Mutations in an antibody Fv designed against MazG

The target was the bacterial nucleoside triphosphate pyrophosphohydrolase MazG.

Target sequence: MWDREQTHESLIRYLEEETGEFIQAVKSRDTENMKEELGDILLQVMFHSQIAKKNGKFTIDDVIDTLVSKLKRRHPHVFAGKKVDSVKEILNNWKEIKKLERRS

Starting Fv, with VH and VL each numbered sequentially: VH: EVTLKESGPALVKPTQTLTLTCTFSGFRLSMSGMSFGWIRQPPGKALEWLANIFSDGEEVYNPSLKNRLTISKDTSKNQVVLTMTNMDPVDTATYYCARVKPHGLLVWGQGTMVTVSS VL: DIQMTQSPSSLSASVGDRVTITCLASEDIIFFLAWYQQKPGKAPKLLIYAGFFLRSGVPSRFSGSGSGTDYTLTISSLQPEDFATYYCQQAFGDRITFGGGTKVEIK

All structures and effects on binding described here were computed by prediction, and none was measured at the bench.

1. VL Asp94 to Leu was computed to be favorable. Asp had formed a salt bridge with target Arg4 and hydrogen bonds to Asp3 and Gln6. Leu gave these up, kept the backbone hydrogen bond with Arg4 and packed against Arg4 and Gln6, while the VL Ala91 backbone gained a bond to Gln6. Nonpolar packing may suit this target loop better than polar contacts that compete with water. This mutant became the parent.

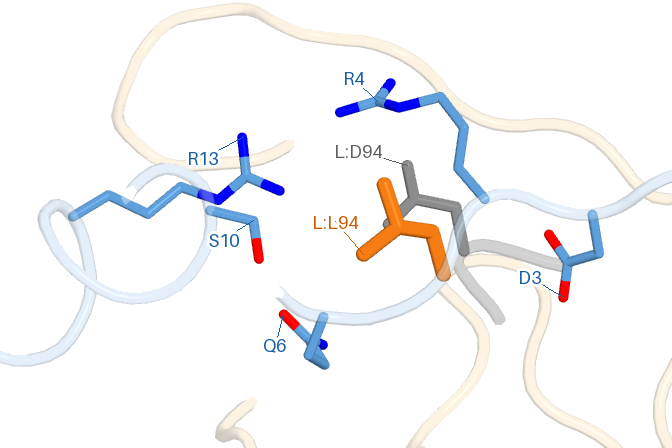
VL Asp94 to Leu, with the old side chain in gray, the new one in orange, and target residues including Asp3, Arg4 and Gln6 in blue. The close-ups each come from a single predicted structure, whose polar contacts are dashed; a bond that most other predictions lack is treated as absent in the text.

2. VL Gly93 to Ser was predicted to be harmless. Gly had only grazed the target, and Ser added a hydrogen bond to target Asp3. The VL Arg95 backbone lost its own bond to that residue, so the two changes may have canceled. The parent was kept.

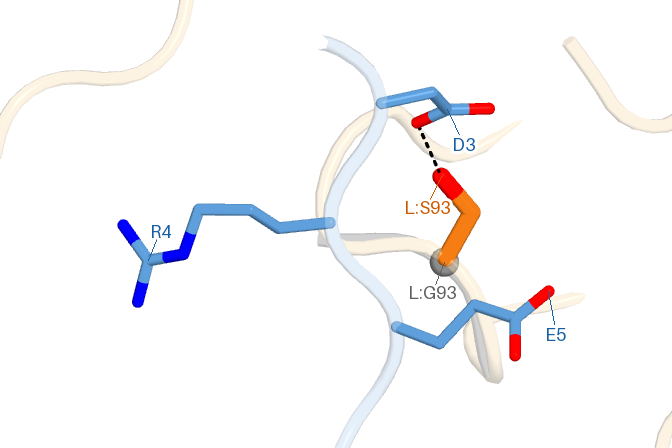
VL Gly93 to Ser beside target Asp3, Arg4 and Glu5.

3. VH Asp56 to Gly, VH Arg99 to Lys and VL Leu94 to Arg together ranked far lower than the parent. Gly lost the salt bridge to target Arg13, and Lys paired only with target Glu21, whereas the parent's Arg99 also reached Glu17. VL Arg94 kept the backbone bond but lacked Leu's packing. New VH contacts with target Glu17 apparently did not compensate, though no single mutation could be blamed.

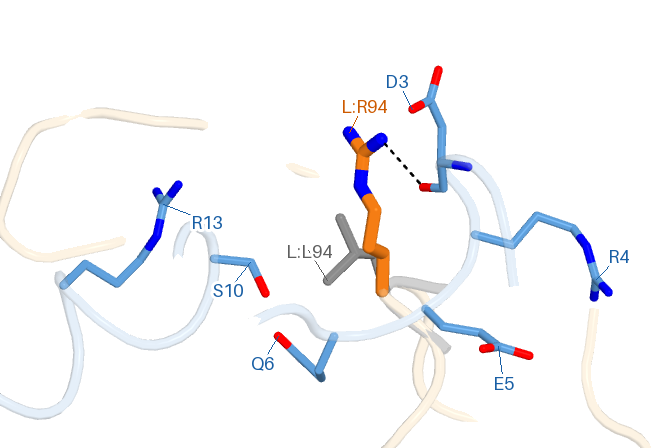
VL Leu94 to Arg near target Arg4, Glu5 and Gln6.

4. VL Phe52 to Pro ranked about level with the parent and was not retained. Phe had rested against target Ile97 and Leu100, while Pro reached only Leu100, suggesting that the Ile97 contact mattered little.

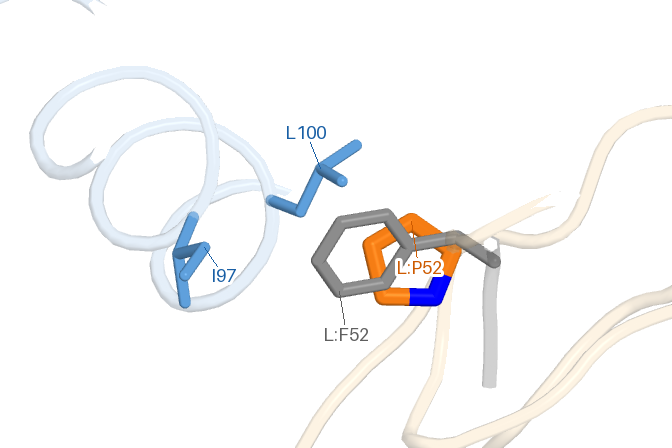
VL Phe52 to Pro with target Ile97 and Leu100.

5. The mutant with VH Leu29 to Asn, VH Phe54 to Trp and VL Leu94 to Trp was predicted to bind more weakly. VH Trp54 added a hydrogen bond to target Tyr14, and VL Trp94 spread onto target Glu5 and Ser10. However, VH Asn29 lost the packing against target Gln24, and VL Arg95 lost its backbone bond to target Asp3. Those losses, or the cost of fitting two bulky rings, may have outweighed the gains.

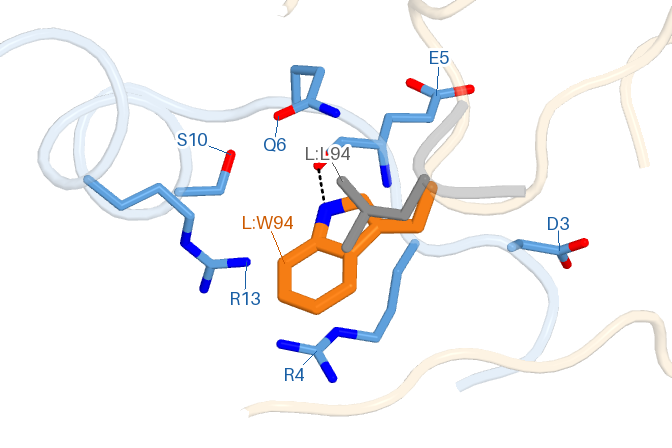
VL Leu94 to Trp among target Arg4, Glu5, Gln6 and Ser10.

6. Combining VH Gly33 to Gln, VL Phe92 to Tyr and VL Arg95 to Pro was computed to be neutral. Tyr preserved the ring's packing and added hydrogen bonds to target Trp2, Glu5 and Lys54. Pro, which has neither a charge nor a backbone NH, lost the salt bridge and hydrogen bond to target Asp3, and Gln remained peripheral. Gains and losses plausibly balanced, and the parent stayed.

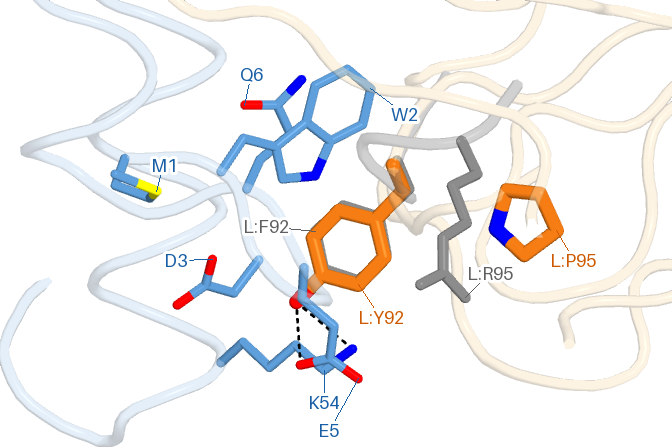
VL Phe92 to Tyr and Arg95 to Pro with target Trp2, Asp3, Glu5, Gln6 and Lys54.

7. VH Phe54 to His, VH Pro102 to Ser and VL Gly93 to Ser together ranked higher. His traded packing against target Tyr14 for hydrogen bonds to Arg13 and Tyr14. VH Ser102 still lay against target Tyr14 and Phe47 and added a hydrogen bond to Gln44, while VL Ser93 bonded to the backbone of target Arg4. Since that VL mutation had been neutral alone, the VH pair was the likelier source of the gain. All three entered the parent.

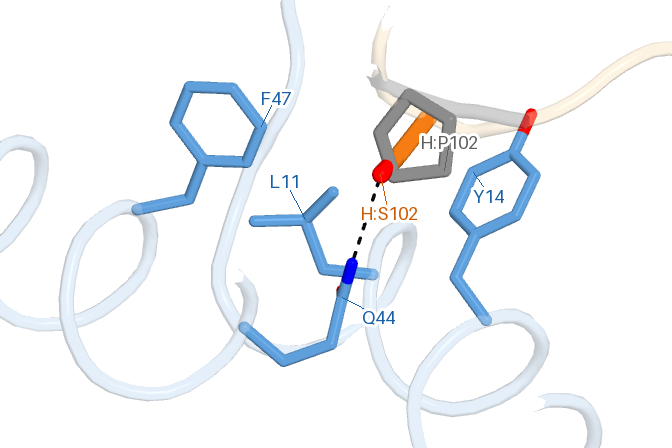
VH Pro102 to Ser among target Leu11, Tyr14, Gln44 and Phe47.

8. VL Phe32 to Asp, VL Phe92 to Leu and VL Leu94 to Asp were jointly predicted to be very harmful. VL Asp32 still touched target Phe47 but no longer Gln6 or Leu11. VL positions 92 and 94 held their backbone bonds and lost their packing, although Asp94 regained its salt bridge with target Arg4. Removing so much nonpolar contact, and putting a charge beside Phe47, probably accounted for the drop.

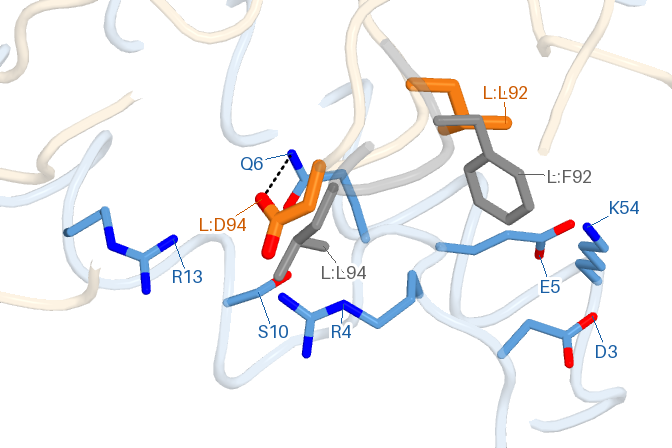
VL Leu94 to Asp and Phe92 to Leu with target Arg4, Glu5, Gln6 and Lys54.

9. VH Ser102 to Asp was computed to be unfavorable. Asp kept Ser's contacts with target Tyr14, Gln44 and Phe47 and also reached Leu11, but VH His54 lost its hydrogen bond to target Arg13. A carboxylate is costly to strip of water, so this largely nonpolar pocket may prefer an uncharged residue such as Ser or Pro.

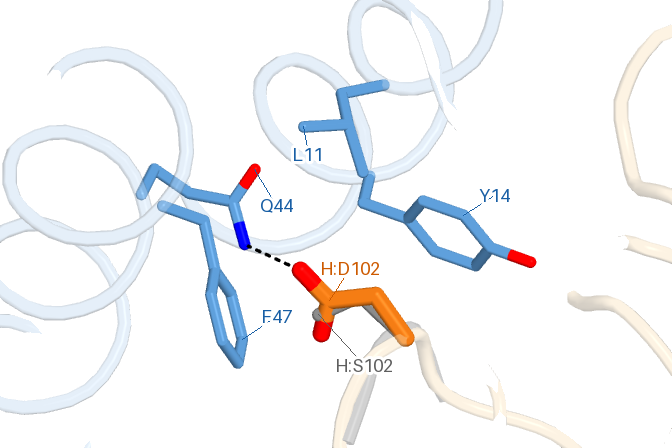
VH Ser102 to Asp among target Leu11, Tyr14, Gln44 and Phe47.

10. With VH His54 to Tyr, VH Lys101 to Tyr and VL Phe92 to Leu, the Fv ranked lower. VH Tyr54 packed against target Arg13 and Tyr14 without His's hydrogen bonds. VH Tyr101 touched target Glu18 but could not replace Lys's salt bridges to Glu18 and Glu21, and VL Leu92 lost packing against target Gln6 and Lys54. Any of these losses could have contributed.

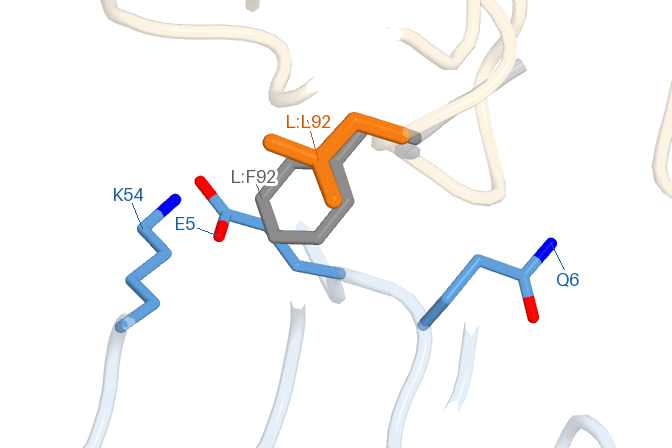
VL Phe92 to Leu beside target Glu5, Gln6 and Lys54.

11. VH Arg28 to Thr, VH Glu58 to Trp and VL Phe32 to Trp gave a mutant predicted to bind more weakly. Thr, like Arg, hardly met the target. VH Trp58 replaced a salt bridge to target Arg13 with packing against Trp2 and Arg13, and VH His54 lost its bond to the same arginine. VL Trp32 additionally reached target Ile51, while VL Phe92 stopped packing against target Gln6. Poorer polar pairing around Arg13 was one possible cause.

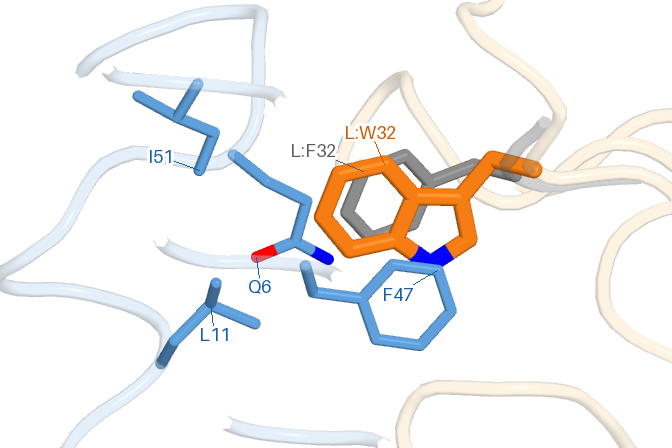
VL Phe32 to Trp with target Gln6, Leu11, Phe47 and Ile51.

12. The combination of VH His54 to Trp, VH Glu58 to Tyr and VH Arg99 to Asn was predicted to be harmful. Trp hydrogen-bonded to target Tyr14 but not to Arg13. Tyr and Asn gave up the salt bridges to target Arg13 and Glu21, respectively, and offered little in return. This again suggested that VH relied on matching the target's charges.

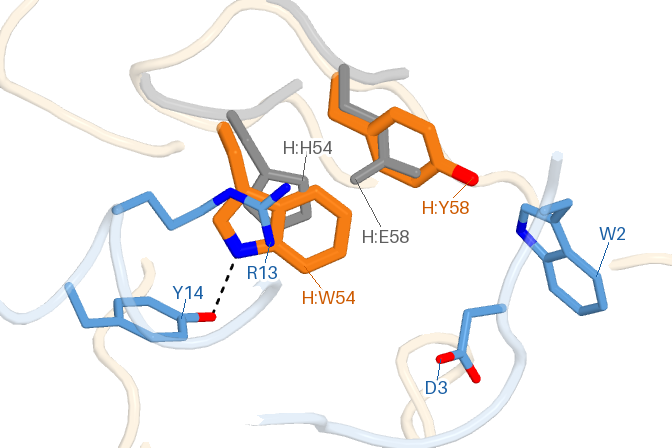
VH His54 to Trp and Glu58 to Tyr near target Trp2, Asp3, Arg13 and Tyr14.

13. VH Asp56 to Gly, VH Arg99 to Phe and VL Phe52 to Ile were together computed to be strongly unfavorable. The VH mutations removed salt bridges to target Arg13 and Glu21, and VH Lys101 also lost its bridge to target Glu18. Ile kept the contact with target Leu100 at a position that had already tolerated Pro, so the lost charge pairs were the more likely explanation.

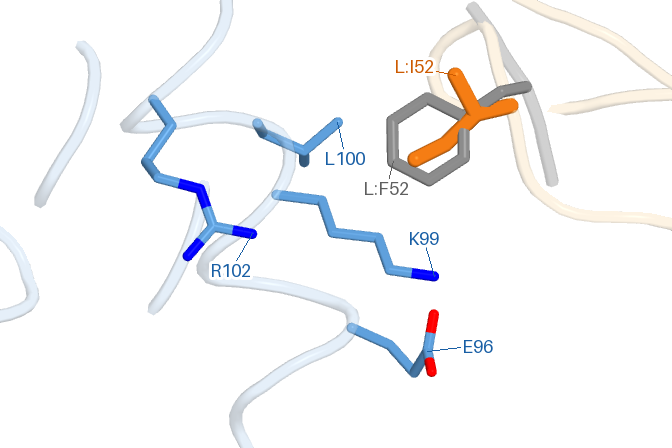
VL Phe52 to Ile near target Glu96, Lys99 and Leu100.

14. A mutant carrying VH His54 to Phe, VH Val100 to Ile and VH Ser102 to Pro ranked lower. Phe and Pro packed against the target but lacked the hydrogen bonds to its Arg13, Tyr14 and Gln44. Ile, like Val, only brushed target Tyr14 and Glu17. The result supported the value of the VH pair from mutant 7 without separating its members.

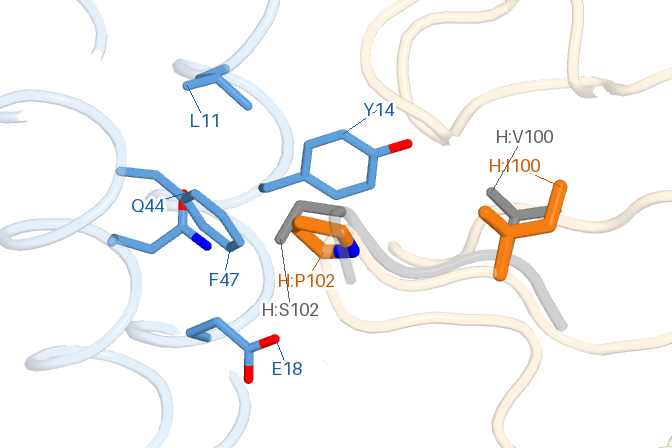
VH Ser102 to Pro and Val100 to Ile with target Tyr14, Glu18, Gln44 and Phe47.

15. VH Arg28 to Ser was predicted to be harmless. Both side chains made only glancing contact with target Gln24, so there was presumably little to gain or lose. The parent kept Arg.

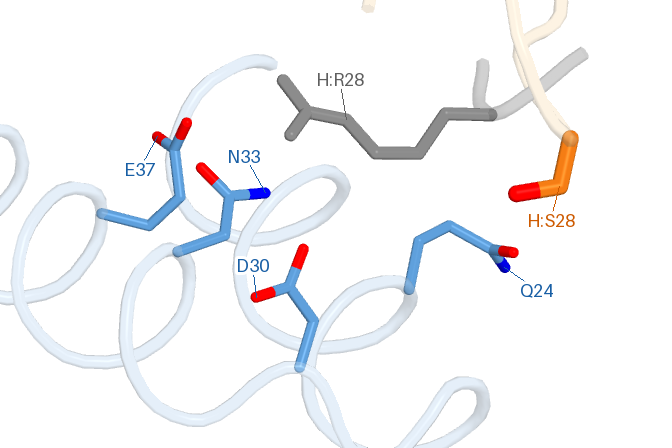
VH Arg28 to Ser near target Gln24, Asp30, Asn33 and Glu37.

16. With VL Ile30 to Leu, VL Phe53 to Ile and VL Ala91 to Ser, the Fv was predicted to bind more tightly. Leu kept the packing against target Gln50, Ile51 and Lys54, Ser kept the backbone bond to target Gln6, and Ile largely withdrew from target Leu43. These local contacts did not explain the gain. Shifts elsewhere may have helped: VH His103 exchanged contact with target Phe47 for a hydrogen bond to Asp40, and VL Phe52 reached target Met46, although VH His54 lost its bond to target Tyr14. All three mutations were kept.

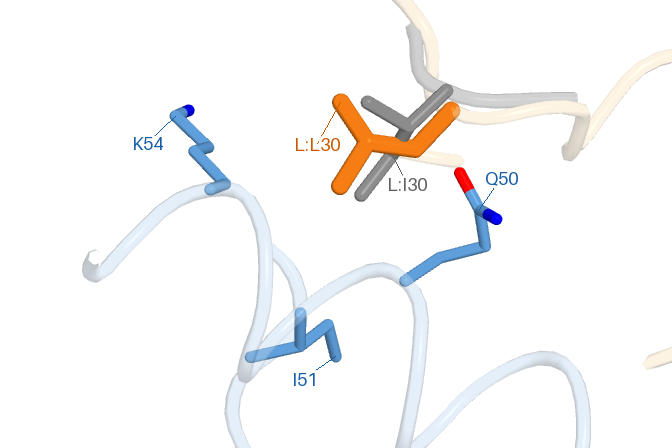
VL Ile30 to Leu against target Gln50, Ile51 and Lys54.

Mutant 16 was the best design overall. It combined the mutations of mutants 1, 7 and 16, ranked far higher than the starting Fv and had a confidently predicted interface.

Final Fv sequence: VH: EVTLKESGPALVKPTQTLTLTCTFSGFRLSMSGMSFGWIRQPPGKALEWLANIHSDGEEVYNPSLKNRLTISKDTSKNQVVLTMTNMDPVDTATYYCARVKSHGLLVWGQGTMVTVSS VL: DIQMTQSPSSLSASVGDRVTITCLASEDILFFLAWYQQKPGKAPKLLIYAGFILRSGVPSRFSGSGSGTDYTLTISSLQPEDFATYYCQQSFSLRITFGGGTKVEIK

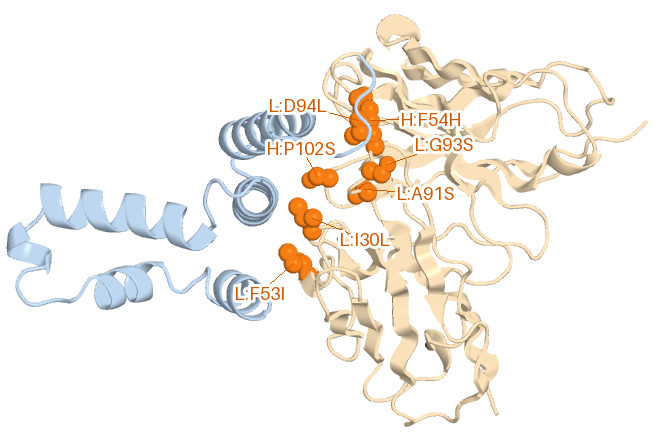
The whole final complex, with the target in pale blue, the Fv in pale orange and side chains that differ from the start as orange spheres.

On VH, the predictions favored complementary charges: acidic Asp56 and Glu58 around target Arg13, and basic Arg99 and Lys101 facing target Glu17, Glu18 and Glu21. They also favored compact hydrogen-bonding residues, taken as a pair, with VH His54 at target Arg13 and VH Ser102 at target Gln44.

On VL, they favored nonpolar packing, with an aliphatic residue at position 30 against target Ile51, Phe32 against target Leu11 and Phe47, and an aromatic ring at position 92. VL Leu94, the only mutation shown to help on its own, joined that ring in covering target Arg4 to Gln6 while both made backbone hydrogen bonds to the loop. VH position 28 and VL position 52 tolerated the single substitutions tried.

The predictions disfavored Asp at VH position 102 and VL position 94. They also went against mutants that removed VH salt bridges, stripped away VL packing or introduced Trp, although that evidence came from combined mutations.